# Redesigning a nanobody against a CdiI immunity protein

A lysine on a loop near the end of the target's chain lay ringed by nanobody side chains, held by a salt bridge, hydrogen bonds and close packing. It belonged to a CdiI immunity protein domain-containing protein from Erwiniaceae. All the structures and binding effects here were inferred by computation, and none was observed in an experiment.

The target sequence: MHNQQLNHLMGAYFNQDYYLSGETIEEVMQTYLDCEASDTIQALIEECAEFVKKVDAENVFYELYRYDFKPERWGLTSVAFLKLISGLASAFLSKGGINQ

The starting nanobody: QVQLVESGGGLVQAGGSLRLSCAASGFTSRIFMTAWYRQAPGKEREWVAAILAGSGATRYADSVKGRFTISRDNAKNTVYLQMNSLKPEDTAVYYCNVAAVNPAGIVEDYWGQGTQVTVSA

Here is the predicted structure of the unmutated complex.
């Protein structure tokens, strides 16, 4: 399935209500990482890596997730956002003994 | 200037305890996770424990579970590793590692200088 883990992250964790709560991207990601299995987190990292390779990645991200999450509210492009969450997820896995 | 300053290492007899500290200063980046690693002579560096800066959730390597406790004091921007029931195989240089997010949204890793822990029989 295309973007299965991204769809879950955006719909369940980064929906529009997160903005009203005042949470940062890092805070939302901490909740996600605490709640999800390591193989799910690894799949998210792989999906982000493939997504950023798309020629039209910014428009594709907007069309898929415009009702869930708007990276521009934090001054980020969609590609920068995907790299950020992938970096946080990678740091989490490496510091949890998964990739020792 | 970003600094991670480890302290609390030393020589201790088996069965003893030590508390390591990792004091962070000079960060313009937001700290996301802090971890302790260790490296014994002739061995690869291994992960020991980690704590998430926001939620405070903790994780431990199997070899230290029940003996070591990672904790934080956000007011002092300091993370601790309480090491109880120390064994000679815990002898290593212990390193503090911080994952932080800079203002551009880039995840960065920072390492301390290490502190020596020696556990004698």

We number residues sequentially along each chain, without an antibody scheme. The lysine was the target's Lys95, and around it sat the binder's Met33, Ala35, Trp47, Ala50, Asn97, Ala99 and Asp109. Nearby, the target's helices offered hydrophobic side chains, including Leu33, Leu84, Leu88 and Phe92, alongside the polar Glu26, Gln30 and Asp34. Each variant was made from the best design so far and compared with it.

1. We begin with two binder mutations, phenylalanine 32 to leucine in CDR1 and aspartate 109 to asparagine in CDR3. The ring had rested against the target's Glu26, Gln30, Leu33 and Leu88, and the aspartate had formed the salt bridge to its Lys95. Predicted affinity diminished greatly, and the pair was dropped. No reliable pose emerged. Losing the ring, the charge or both could have been responsible.

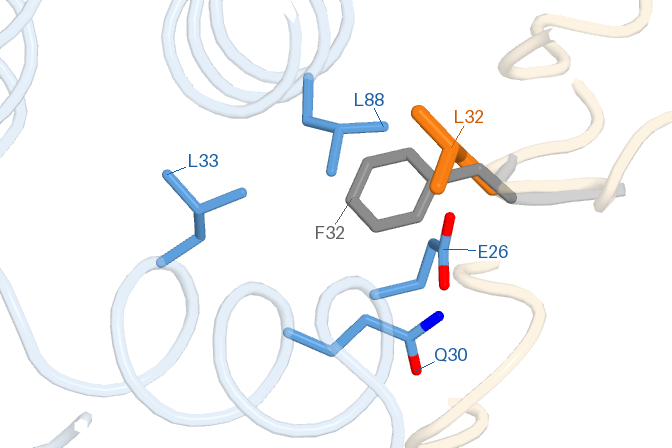
Phenylalanine 32 to leucine, laid onto the earlier pose, with the old side chain gray, the new one orange, and target Glu26, Gln30, Leu33 and Leu88 blue. Only one of the repeated predictions is pictured each time, with dashes for its possible hydrogen bonds; the discussion ignores those that don't recur across predictions.

2. In CDR2, the next variant changed alanine 53 to glutamine and arginine 59 to leucine. The alanine had grazed the target's Gln30, while the arginine had lain against its Phe92 and Gly96. Modelled engagement of the target waned sharply, so neither mutation was kept. The binder could not be placed with confidence, which left no contacts to tell the two effects apart.

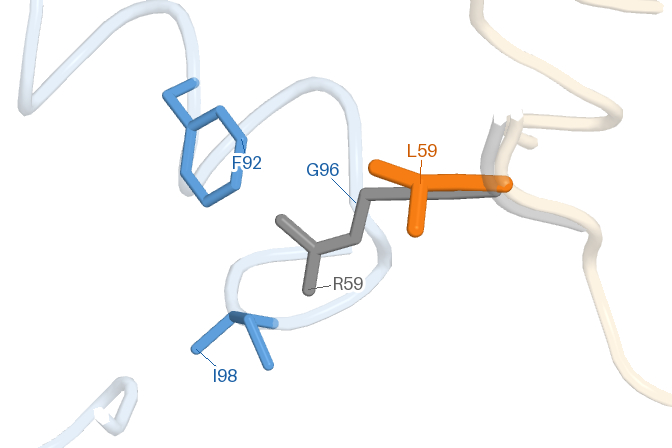
Arginine 59 to leucine, laid onto the earlier pose, with target Phe92, Gly96 and Ile98.

3. Alanine 104 to glycine removed a CDR3 methyl group from a residue that had only brushed the target's Leu76. Modelling suggested that the binder retained about the same affinity, and the starting design stayed. The glycine made no lasting contact, so the methyl group had probably contributed little.

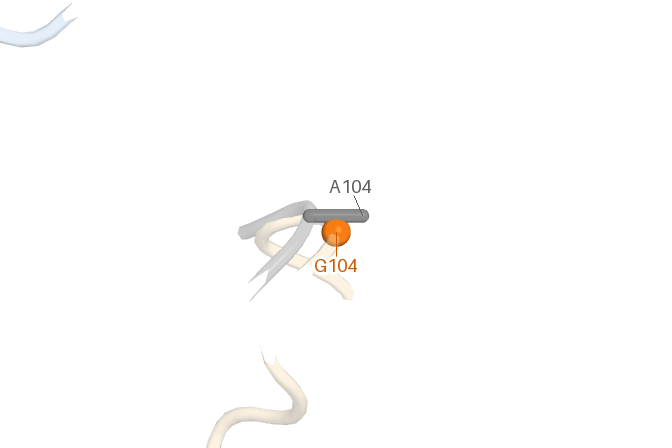
Alanine 104 to glycine, with no target residue near enough to be drawn.

4. Now consider arginine 30 to asparagine, in CDR1, where the arginine had formed a salt bridge with the target's Glu26. With the best design so far as the baseline, the mutation lowered predicted affinity by a wide margin and was discarded. Asparagine found no steady partner. The binder's Val101 also lost contact with target Glu26, as did its Trp47 with target Gln100. A short, neutral amide presumably supplied neither the reach nor the charge to hold the glutamate.

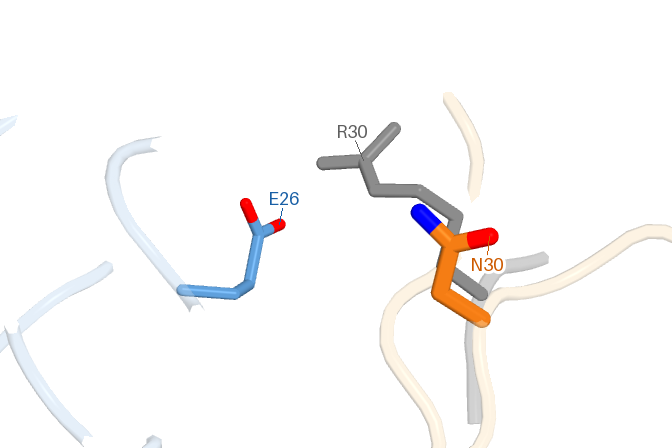
Arginine 30 to asparagine, with target Glu26.

5. Phenylalanine 32 to methionine put a flexible chain in place of the ring that lay among the target's Glu26, Gln30, Leu33 and Leu88. This variant was expected to bind more weakly and was set aside. The nanobody adopted a different pose, with the methionine against target Tyr19. Hydrophobic character alone seemed insufficient here, perhaps because a flat, rigid ring fitted the original patch better.

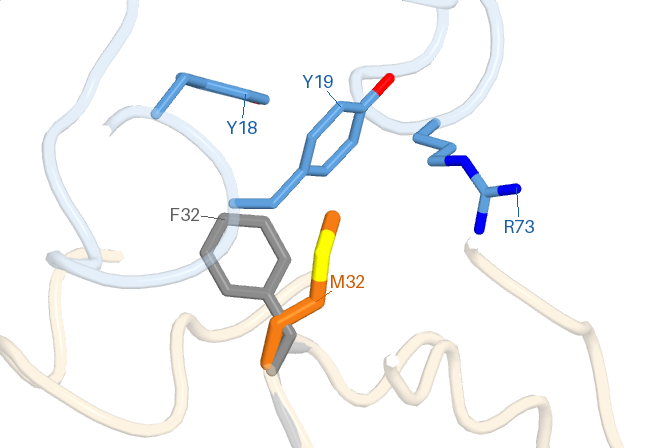
Phenylalanine 32 to methionine, with the old binder laid onto the new pose near target Tyr18, Tyr19 and Arg73.

6. Arginine 30 to tyrosine exchanged the salt-bridge partner of target Glu26 for an aromatic side chain. The predicted effect on affinity was detrimental, so arginine stayed. The pose changed, and the tyrosine settled against target Leu20. Both a small and a large neutral replacement had now fallen short, suggesting that the positive charge mattered.

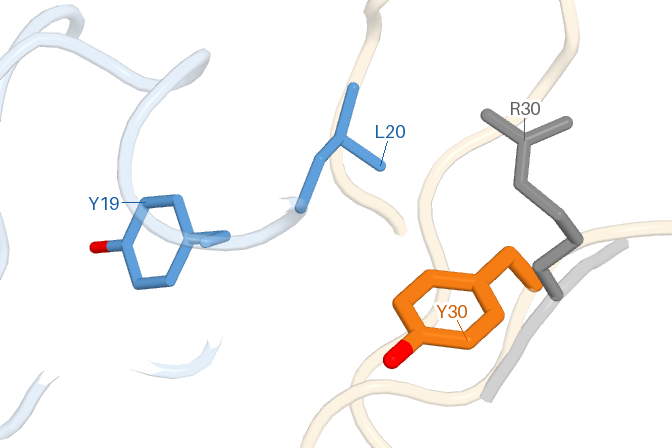
Arginine 30 to tyrosine, with the old binder laid onto the new pose near target Tyr19 and Leu20.

7. Leucine 52 to glycine removed a CDR2 side chain that had leaned on the target's Gln30 and Phe92. Predicted affinity improved, and this became the best design so far. The glycine scarcely reached target Gln30, the binder's Gly54 and Ser55 lost their backbone hydrogen bonds to that residue, and its Trp47 left target Gln100. These losses did not explain the gain. Glycine may have relieved crowding or strain in the loop.

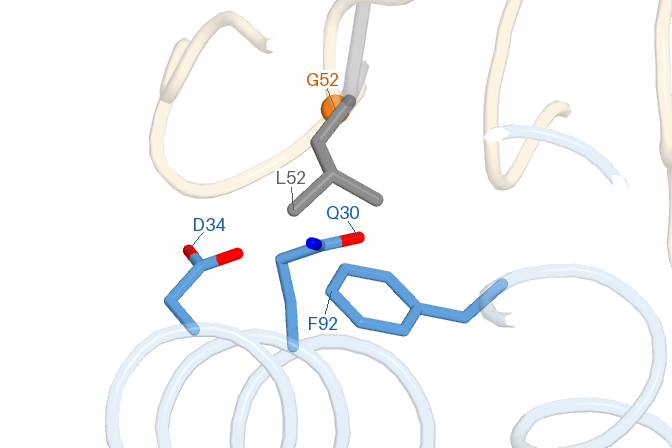
Leucine 52 to glycine, with target Gln30, Asp34 and Phe92.

8. The next variant combined alanine 50 to tryptophan, in CDR2, with asparagine 97 to tyrosine, in CDR3. Both original residues had met the target's Lys95, the alanine through packing and the asparagine through a hydrogen bond. Computed engagement waned steeply, and the pair was rejected. There was no dependable pose to inspect. Two large rings plausibly crowded the space for the lysine, although neither was tested alone.

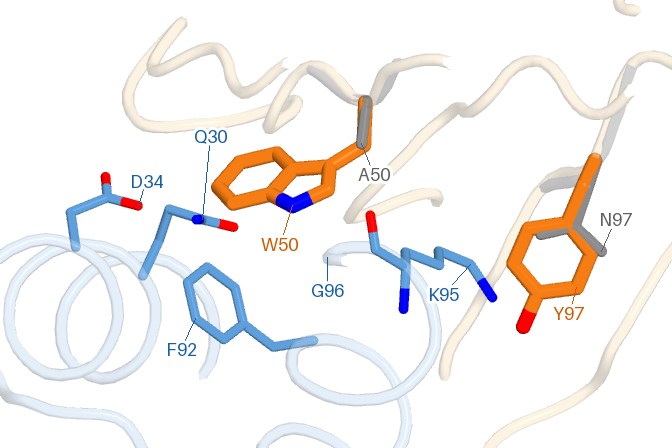
Alanine 50 to tryptophan and asparagine 97 to tyrosine, laid onto the earlier pose, with target residues including Phe92, Lys95 and Gly96.

9. Phenylalanine 32 to methionine came next with glycine 105 to asparagine, in CDR3. The ring had covered target Glu26, Gln30, Leu33 and Leu88, and the glycine had just reached target Leu84. Modelling suggested that the binder lost much of its affinity, and the variant was dropped. In an altered pose, the methionine met target Tyr19 and Leu20, and the asparagine also met that leucine. The shift recalled variant 5, making the missing ring a likely contributor.

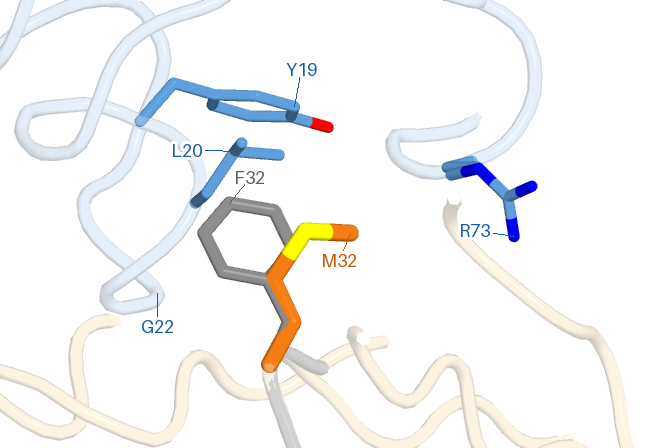
Phenylalanine 32 to methionine, with the old binder laid onto the new pose near target Tyr19, Leu20, Gly22 and Arg73.

10. Alanine 57 to lysine lengthened a CDR2 residue that had made only glancing contact with the target's Asp34. The mutation kept predicted affinity roughly at baseline and was not adopted. The lysine did lie against the aspartate, but no salt bridge appeared. Opposite charges at a protein surface often gain little from meeting, because water already solvates them well, and that may have applied here.

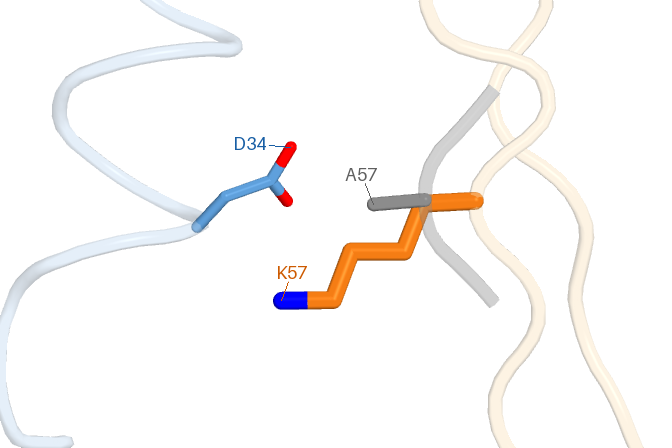
Alanine 57 to lysine, with target Asp34.

11. Two familiar mutations then arrived together, alanine 57 to lysine and glycine 105 to asparagine. The old residues had skimmed the target's Asp34 and Leu84, respectively. This variant was expected to bind more tightly, and both mutations were carried forward. The lysine rested on target Asp34 and hydrogen-bonded to its backbone, while the asparagine reached target Leu76. Since the lysine alone had changed little, the gain probably depended on the asparagine, by itself or in combination.

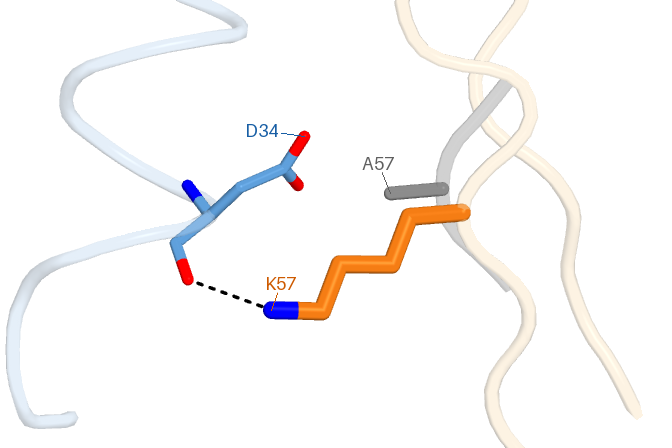
Alanine 57 to lysine in the paired variant, with target Asp34.

12. Glycine 54 to phenylalanine placed a ring at a CDR2 position that, by this stage, had no stable contact with the target. The computed effect on affinity was beneficial, and the mutation was kept. The ring spread across target Glu26, Glu27 and Gln30, and the backbones of binder residues 32, 53, 54 and 55 all gained hydrogen bonds to that glutamine. Even polar side chains have methylene groups on which a ring can rest, and such packing may have steadied the neighbouring backbone.

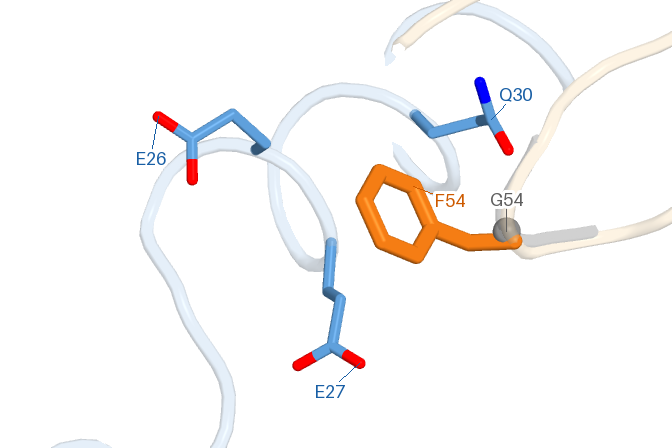
Glycine 54 to phenylalanine, with target Glu26, Glu27 and Gln30.

13. Phenylalanine 32 to isoleucine was paired with valine 101 to serine, in CDR3. The phenylalanine had occupied its usual patch, now with a backbone hydrogen bond to target Gln30, and the valine had touched target Glu26 and Leu84. Predicted affinity diminished greatly, and both were discarded. The binder took another pose, with the isoleucine on target Tyr18 and the serine lacking a steady partner. Reduced hydrophobic packing at either position could have loosened the original arrangement.

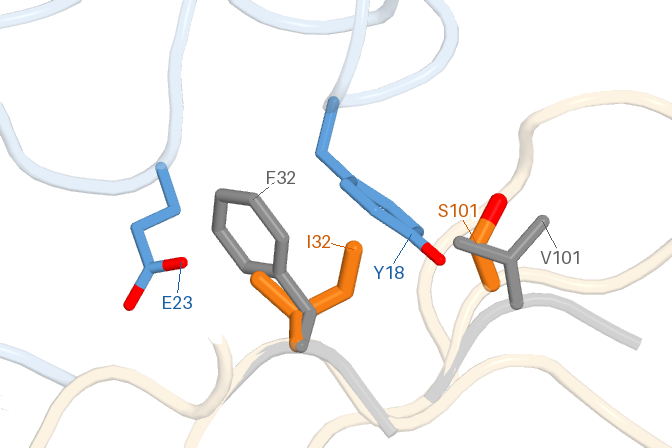
Phenylalanine 32 to isoleucine and valine 101 to serine, with the old binder laid onto the new pose near target Tyr18 and Glu23.

14. Lysine 57 to alanine took away the long side chain lying against the target's Asp34. Modelled engagement persisted essentially unchanged, and the best design so far kept its lysine. The alanine hardly met the aspartate, and the binder's Arg59 lost its packing and hydrogen bond with target Gly96. Those contacts were apparently dispensable, which strengthened the case for the binder's Asn105 as the main source of the gain in variant 11.

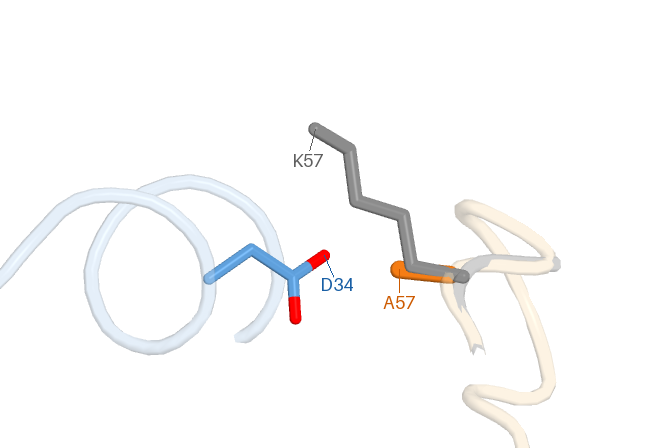
Lysine 57 to alanine, with target Asp34.

15. Phenylalanine 32 to isoleucine was then made alone, again replacing the ring that touched target Glu26, Gln30, Leu33 and Leu88. Modelling suggested that the binder lost affinity, so phenylalanine remained. Isoleucine kept the backbone hydrogen bond to target Gln30 but no longer packed against that residue or target Leu33. Elsewhere, the binder's Ser55 gained a hydrogen bond to the same glutamine, and its Arg59 lost one to target Gly96. The smaller, branched side chain seemed unable to span the patch.

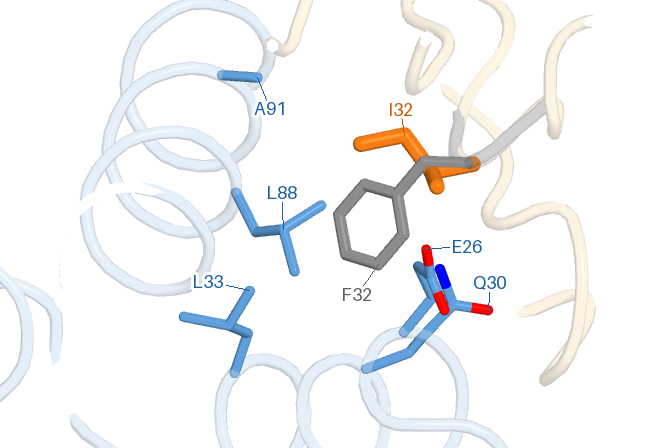
Phenylalanine 32 to isoleucine, with target Glu26, Gln30, Leu33, Leu88 and Ala91.

16. Another variant joined phenylalanine 32 to methionine with lysine 57 to arginine. The ring had filled the same patch, and the lysine had rested on target Asp34. Against the best design so far, the pair lowered predicted affinity substantially and was dropped. Methionine preserved the ring's contacts except for target Leu33, while arginine lay against the aspartate and hydrogen-bonded to its backbone. The lost leucine contact echoed variant 15, but it did not clearly account for so large a fall, and arginine's share was unknown.

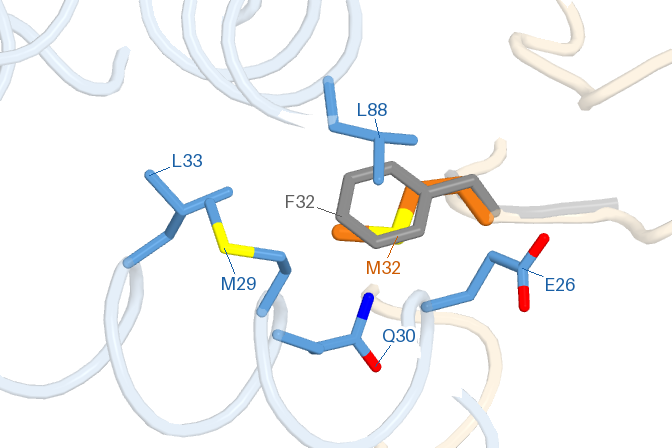
Phenylalanine 32 to methionine, with target Glu26, Met29, Gln30, Leu33 and Leu88.

17. Methionine 33 to histidine altered a CDR1 residue nestled against the target's Phe92 and Lys95. The expected effect on affinity was detrimental, and methionine was retained. Histidine touched the same partners, although the binder's Arg59 lost its hydrogen bond to the backbone of target Gly96. A pliable, nonpolar chain probably suited the target's aromatic ring and the lysine's carbon stem better than a rigid, polar imidazole did.

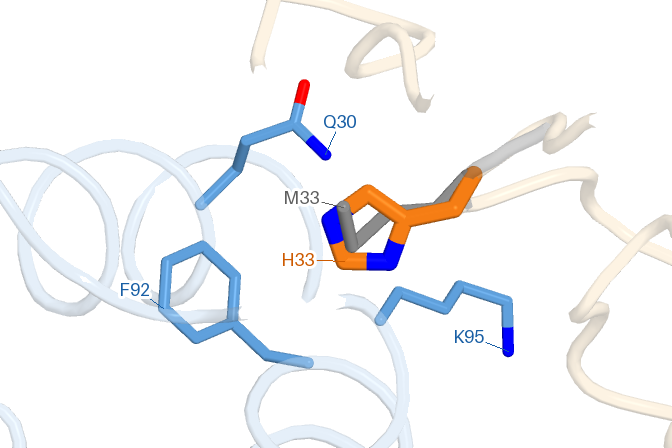
Methionine 33 to histidine, with target Gln30, Phe92 and Lys95.

The best design overall was variant 12, which carried leucine 52 to glycine, glycine 54 to phenylalanine, alanine 57 to lysine and glycine 105 to asparagine. It was predicted to bind far better than the starting nanobody, and its interface was modelled with confidence.

The final sequence: QVQLVESGGGLVQAGGSLRLSCAASGFTSRIFMTAWYRQAPGKEREWVAAIGAFSGKTRYADSVKGRFTISRDNAKNTVYLQMNSLKPEDTAVYYCNVAAVNPANIVEDYWGQGTQVTVSA

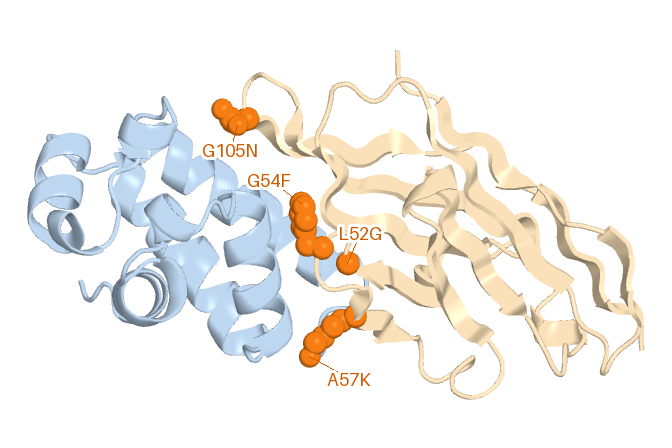
The whole final complex, with the target pale blue, the binder pale orange and the side chains that differ from the start as orange spheres.

So what did this target want from a binder? In CDR1, the predictions favored a long, positive arginine at position 30 facing target Glu26, a phenylalanine at 32 broad enough to reach both target Leu33 and Leu88, and a nonpolar methionine at 33 against target Phe92 and Lys95. In CDR2 they favored glycine at 52 and an aromatic ring at 54, with the nearby backbone hydrogen-bonded to target Gln30. In CDR3, asparagine at 105 beside target Leu76 appeared helpful, although it was never tested alone. The choice between alanine and lysine at binder position 57, or alanine and glycine at 104, mattered little.

Around target Lys95, the favored design kept the binder's Trp47 for packing, a small Ala50, Asn97 for a hydrogen bond and Asp109 for the salt bridge. That evidence was less direct, since the tryptophan was never changed and the others changed only in paired mutations. The predictions argued against neutral replacements at binder position 30, aliphatic or sulfur-containing substitutes for the ring at 32, and histidine at 33. More tentatively, they argued against crowding the target's lysine or removing its acidic partner.